Side-chain replacements in a nanobody directed at an SCP2 domain-containing protein

The target is an SCP2 domain-containing protein from Bacillaceae.

Target sequence: MREYLEKVVDQCETRYHLQLLFPDTPFVLHFQCGTSGHSLSISNKGCNVLPDPHPDPNLTITAGDVRRLIALLEGNERLTSLVDKKEIEVRGGYRHLLFAESVLWLTRFHMVEPVSV

Starting nanobody, numbered sequentially along the chain: QVQLQESGGGLVQAGGSLRLSCTTSGFTFSEAAGSWFRQAPGEEREFVGAINTSGSKTYYADSVKGRFTISRDNAKNTFYLQMNSLKTEDTAVYYCAAFTLADYYLSYGGGPPYWGQGTQVTVSS

Predicted complex (target, then binder):
């Protein structure tokens, strides 16, 4: 799971148009499967996988099967699609859900930067 | 309706200063990033600089670094471009543009930003 999170971090750090839209205060996204948990921090100061799970994430994504989280991180599934199919659970506010889906979806493809900005 | 309106353009002598404003409406300004572009006659549009949603980070083209400053006032829904030490090669129509994360998401990162009509800046020697 960690290697897939590092790919999301790489996309977040190389796509400067996306970085223009990141908050000053870190948005913390936590992924949980069984006893395994990883937190991703997203801000205009940088993106990284945290060394330890954050105690108070903005959004928690929980799956019983790690392959669901991998499908999400690989960009094979939308976050809201997995929630609707009840293959993952999400804890947090709806605005935080929308932010997370936008970031995870936009980092799923190695898309060319827009011509303008 | 989303609207961006540039103002503050005009004629200025080389070495002079000018401040452009971009007043916006029709979207949540605090969620938008802003950018400035310019286009001289017969040339392609050139990136000038950008500012993030909070105003804490700015980016500039090498040709304007140290001379131009981008800022924003979220209370007035306005982006600014302060242009100092102007050169004749800065003569162009200057455009402001804005975009949000939602616009980016809906277009897979390639959606059209909102654009102003442009304001002419002419730098005489």

All structures and effects on binding are a prediction model's estimates, presumably reasonable but not measured.

1. The first trial makes L101S in CDR3 of the starting design, where Leu101 rests against target Leu21, Phe99 and Ser102. Predicted binding is reduced, so the starting design remains the parent, the best design so far. The variant cannot be placed on the target with confidence. Serine is probably too small and polar to cover this largely hydrophobic patch.

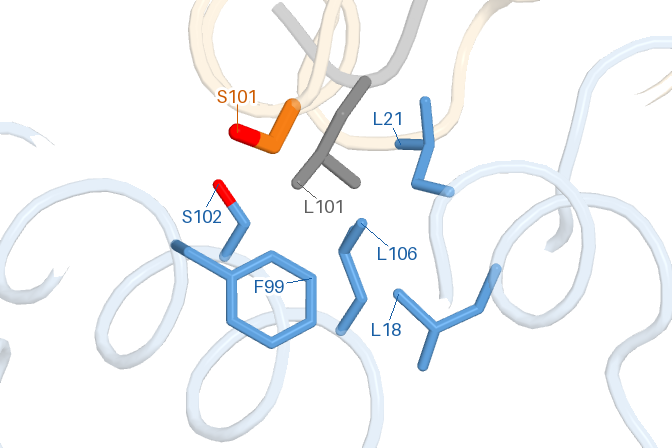
L101S, with the old side chain in gray, the new one in orange, and target Leu18, Leu21, Phe99, Ser102 and Leu106 in blue. Each close-up shows one of several predicted models, with close polar atoms joined by dashes; the text counts only contacts that most of the models share.

2. T100S removes a methyl group from CDR3 Thr100, which only grazes target Leu21. The variant ranks worse than the parent and is dropped. Serine keeps that marginal contact, while framework Phe47 loses its packing against target Val117. The branched threonine may help hold the loop in shape.

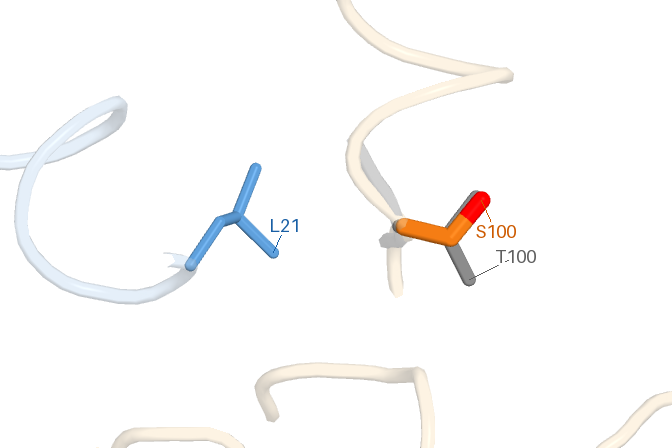
T100S beside target Leu21.

3. G34A adds a methyl group at CDR1 Gly34, which has no persistent contact with the target. The replacement is predicted to stabilize the complex and is carried forward. Alanine also stays clear of the target, but binder Phe99 and Pro112 now lie against target His17. Binder Phe47 leaves target Val117, and binder Lys57 loses its hydrogen bond to the backbone of target Asn44. The benefit seems indirect, perhaps through firmer packing beneath the loops.

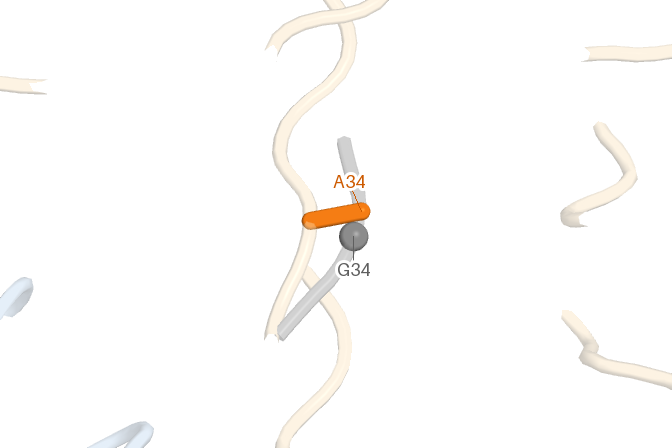
G34A, with no target residue near enough to be drawn.

4. T53V and A102R are made together. CDR2 Thr53 shares a backbone hydrogen bond with target Leu20 and touches target Leu21, whereas CDR3 Ala102 has no regular partner. Predicted affinity increases, and both replacements enter the parent. Val53 preserves the threonine's contacts, and Arg102 just reaches target Leu98. Binder Tyr104 trades a hydrogen bond with target Arg15 for one with His17, which binder Pro112 no longer touches. Valine may suit the neighbouring leucines and arginine offers reach, but neither can be credited separately.

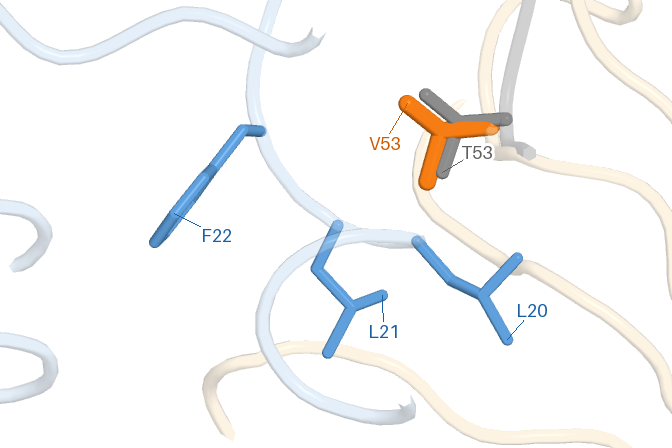
T53V with target Leu20, Leu21 and Phe22.

5. F99Y adds a hydroxyl to CDR3 Phe99, whose ring lies against target His17, Leu20 and Leu21. This design ranks better and becomes the parent. Tyr99 still packs against His17 and Leu21 and now hydrogen-bonds to both the backbone and side chain of His17. Binder Pro112 returns to that histidine, although binder Tyr104 loses its bond to it and binder Tyr108 loosens from target Trp105. The hydroxyl plausibly adds a polar anchor to an already useful ring.

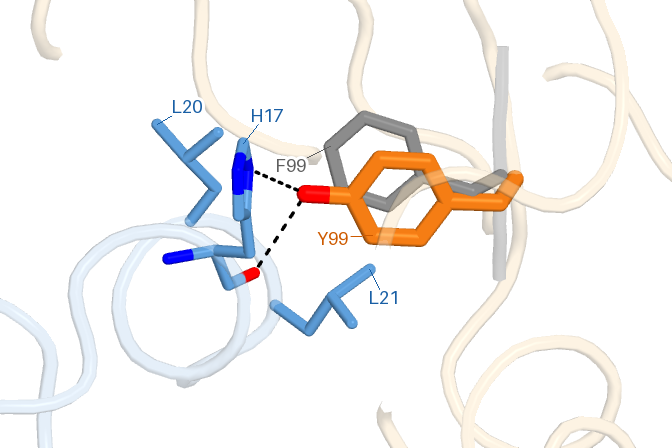
F99Y with target His17, Leu20 and Leu21.

6. N52I places a hydrophobic side chain at CDR2 Asn52, which sits against target Leu20. Predicted binding is essentially unchanged, and the parent is kept. Ile52 touches target Leu20 and Asn44, but binder Ser56 loses its hydrogen bond to Asn44, while binder Tyr104 gains one to target Glu113. These gains and losses may cancel.

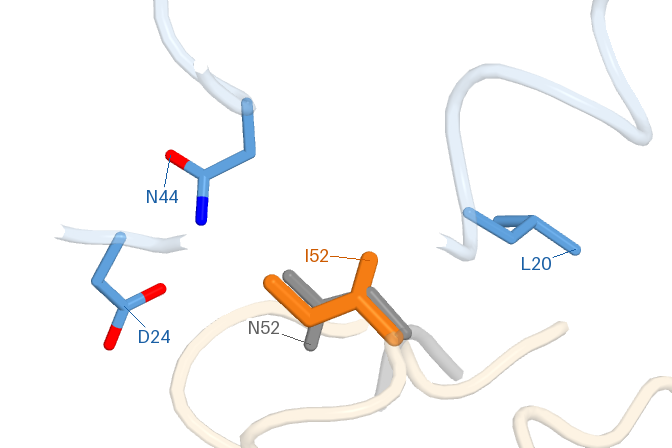
N52I among target Leu20, Asp24 and Asn44.

7. Y104R replaces CDR3 Tyr104, which nestles among target His17, Leu18, Leu21 and Leu106. Predicted affinity decreases sharply, so tyrosine stays. Arg104 gives up all those contacts and merely brushes target Arg78, and binder Arg102 and Pro112 lose their packing on target Leu98 and His17. A flexible, charged side chain is probably a poor substitute for a ring among leucines.

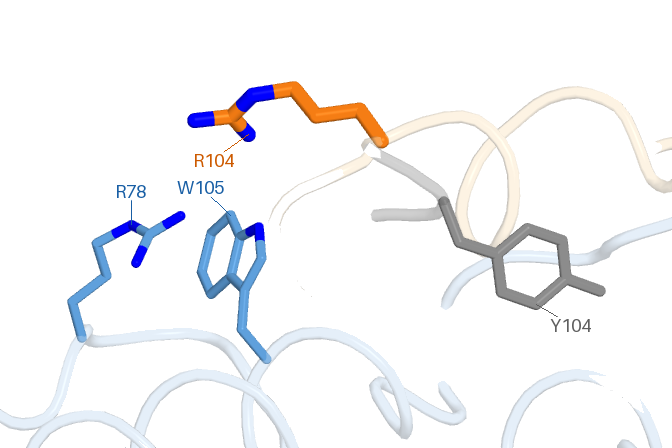
Y104R with target Arg78 and Trp105, the parent superimposed on the variant's pose.

8. Y99F and Y108F each remove a hydroxyl from CDR3. Tyr99 hydrogen-bonds to target His17, while Tyr108 skims target Arg78, Trp105, Leu106 and Arg108. The pair is predicted to destabilize the complex and is not retained. Binder Phe99 packs against target His17, Leu20 and Leu21 without hydrogen bonds, and binder Phe108 remains peripheral. Undoing trial 5 is the likely cause, though the effect of Y108F alone is unknown.

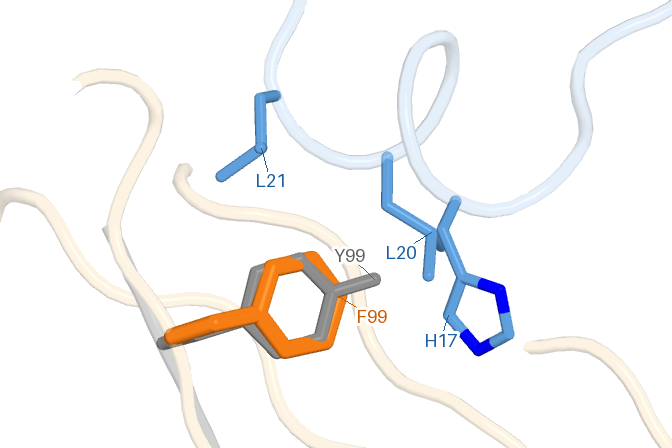
Y99F with target His17, Leu20 and Leu21.

9. Y105W enlarges CDR3 Tyr105, which hydrogen-bonds to target Arg78 and lies against target Glu101, Ser102 and Trp105. The variant ranks worse, leaving the parent in place. The indole packs against target Arg78, Ser102, Trp105 and Leu106 but lacks the hydrogen bond. Binder Arg102 also loses its contact with target Leu98, its salt bridge to Glu101 and its hydrogen bond to Ser102, suggesting that the larger ring disturbs its neighbours.

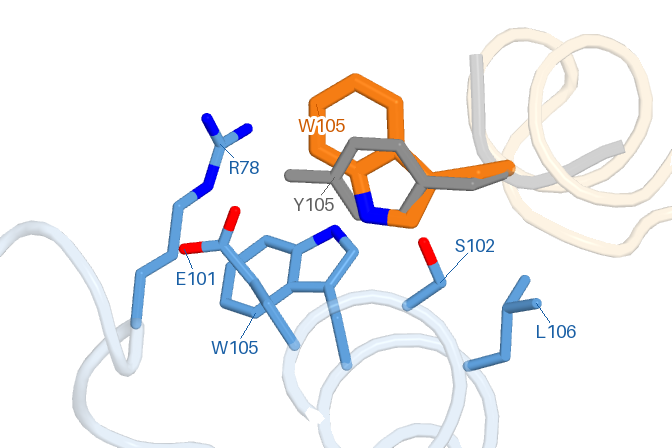
Y105W with target Arg78, Glu101, Ser102, Trp105 and Leu106.

10. K57N shortens CDR2 Lys57, which lies along target Asn44 and hydrogen-bonds to its backbone. The design ranks about level with the parent, and lysine is retained. Asn57 makes only glancing contact with Asn44, so the lysine's interactions appear to contribute little.

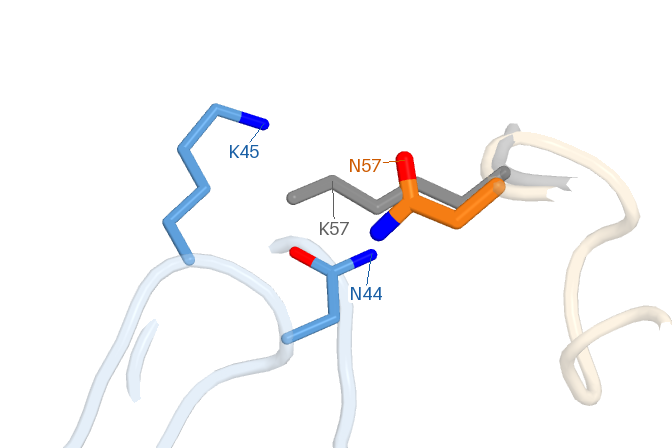
K57N near target Asn44 and Lys45.

11. L106Y changes the binder's Leu106, a CDR3 residue without lasting target contact. Predicted binding is improved, and the replacement joins the parent. The tyrosine does not engage the target either, but binder Arg102 gains a hydrogen bond to the backbone of target Leu98. An adjustment of the loop's conformation may be responsible.

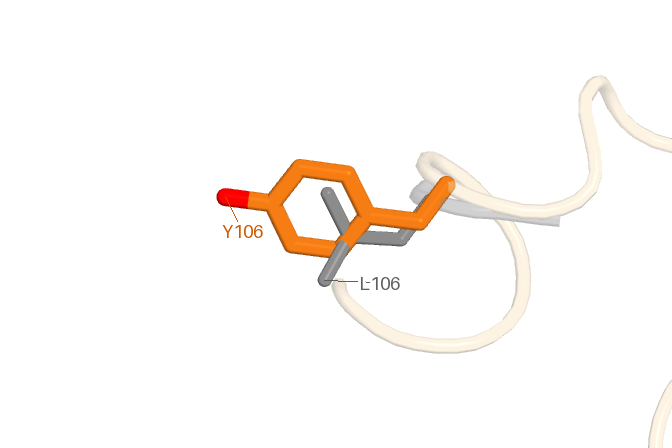
L106Y, with no target residue within drawing distance.

12. Y105K substitutes lysine for binder Tyr105, the partner of target Arg78, Glu101, Ser102 and Trp105. This variant ranks far worse and is discarded. Lys105 finds no stable contact. Binder Arg102 loses its bonds to target Leu98 and Glu101, and binder Tyr99 loses its bond to the side chain of target His17 while gaining contact with Leu20. Together with trial 9, this suggests that the site favors a ring of tyrosine's size bearing a hydroxyl.

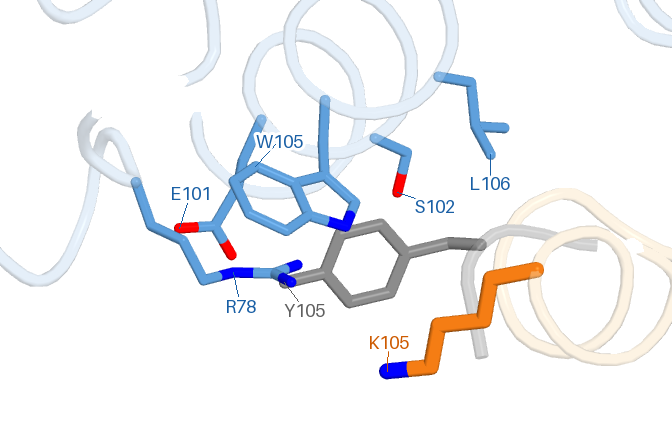
Y105K with target Arg78, Glu101, Ser102, Trp105 and Leu106.

13. G111E introduces an acidic side chain at CDR3 Gly111, which lightly touches target His17. Predicted affinity increases, making this the new parent. Glu111 itself still only grazes His17. Binder Tyr105 gains a hydrogen bond to target Glu101, while binder Tyr99 loses the one to the His17 side chain. These contacts do not clearly explain the gain.

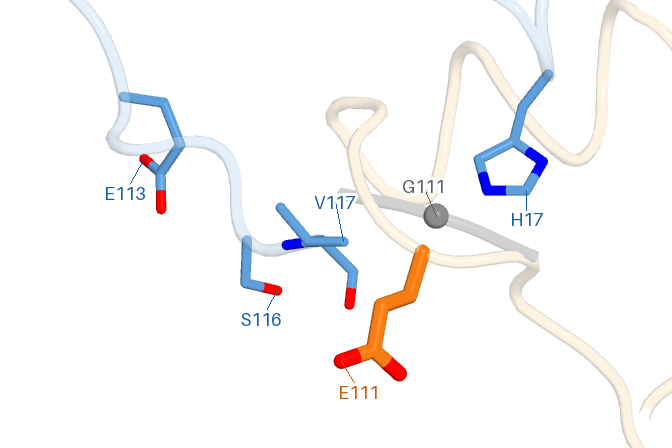
G111E with target His17, Glu113, Ser116 and Val117.

14. E111P exchanges that glutamate, at the fringe of target His17, for proline. The replacement is predicted to destabilize the complex, so Glu111 remains. Pro111 brushes target Val117 instead, and the hydrogen bond from binder Tyr105 to target Glu101 disappears. Proline's restricted backbone may disfavor the loop shape that glutamate supports.

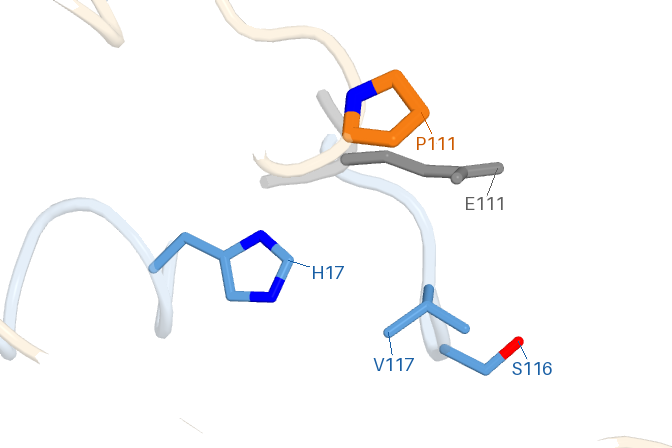
E111P with target His17, Ser116 and Val117.

15. A50F and L101Y enlarge CDR2 Ala50, which contacts target Leu20, and CDR3 Leu101, which contacts target Leu21, Phe99 and Ser102. Predicted binding is greatly reduced, and neither replacement is kept. No reliable binding arrangement emerges. Crowding by one or both rings is plausible, but their effects cannot be separated.

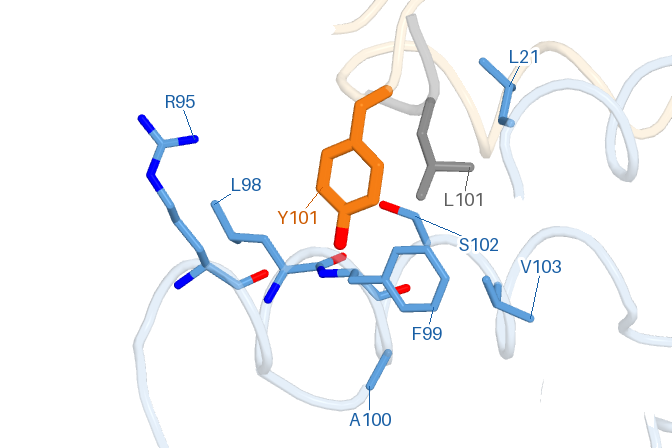
L101Y, with the variant superimposed on the parent's pose, among target residues including Leu21, Leu98, Phe99 and Ser102.

The best design overall comes from trial 13. It carries G34A, T53V, F99Y, A102R, L106Y and G111E, ranks far better than the starting nanobody, and has a confidently predicted interface.

Final sequence: QVQLQESGGGLVQAGGSLRLSCTTSGFTFSEAAASWFRQAPGEEREFVGAINVSGSKTYYADSVKGRFTISRDNAKNTFYLQMNSLKTEDTAVYYCAAYTLRDYYYSYGGEPPYWGQGTQVTVSS

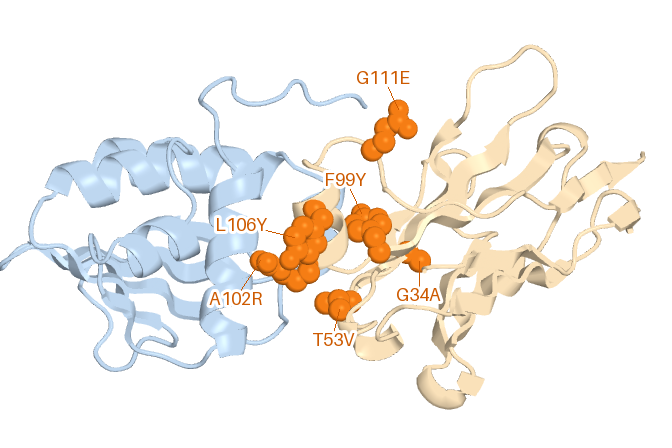
The final complex, with the target in pale blue, the binder in pale orange and the side chains that differ from the start as orange spheres.

The predictions favor a binder that covers the target's helical, leucine-rich surface and makes polar contacts around it. In CDR3, this means leucine at 101 against target Leu21 and Phe99, and an aromatic ring at 104 among target His17, Leu18, Leu21 and Leu106. Tyrosine is preferred at binder position 99, where it bonds to the backbone of target His17, and at 105, where it bonds to target Arg78 and Glu101. Binder Arg102 adds a modelled salt bridge to that glutamate, although it is never tried alone.

Around target Leu20, the favored design places Ala33, Ala50, Asn52, Val53 and Tyr59. Further out, binder Ser54 and Ser56 bond to target Asp24, and binder Glu31 pairs with target Arg95. Binder positions 52 and 57 tolerate the replacements tried, while Ala34, Tyr106 and Glu111 improve predicted binding with little or no direct contact. The predictions disfavor serine at binder positions 100 or 101, a positive charge in place of the rings at 104 or 105, tryptophan at 105, proline at 111, and bulky aromatics at 50 and 101 together.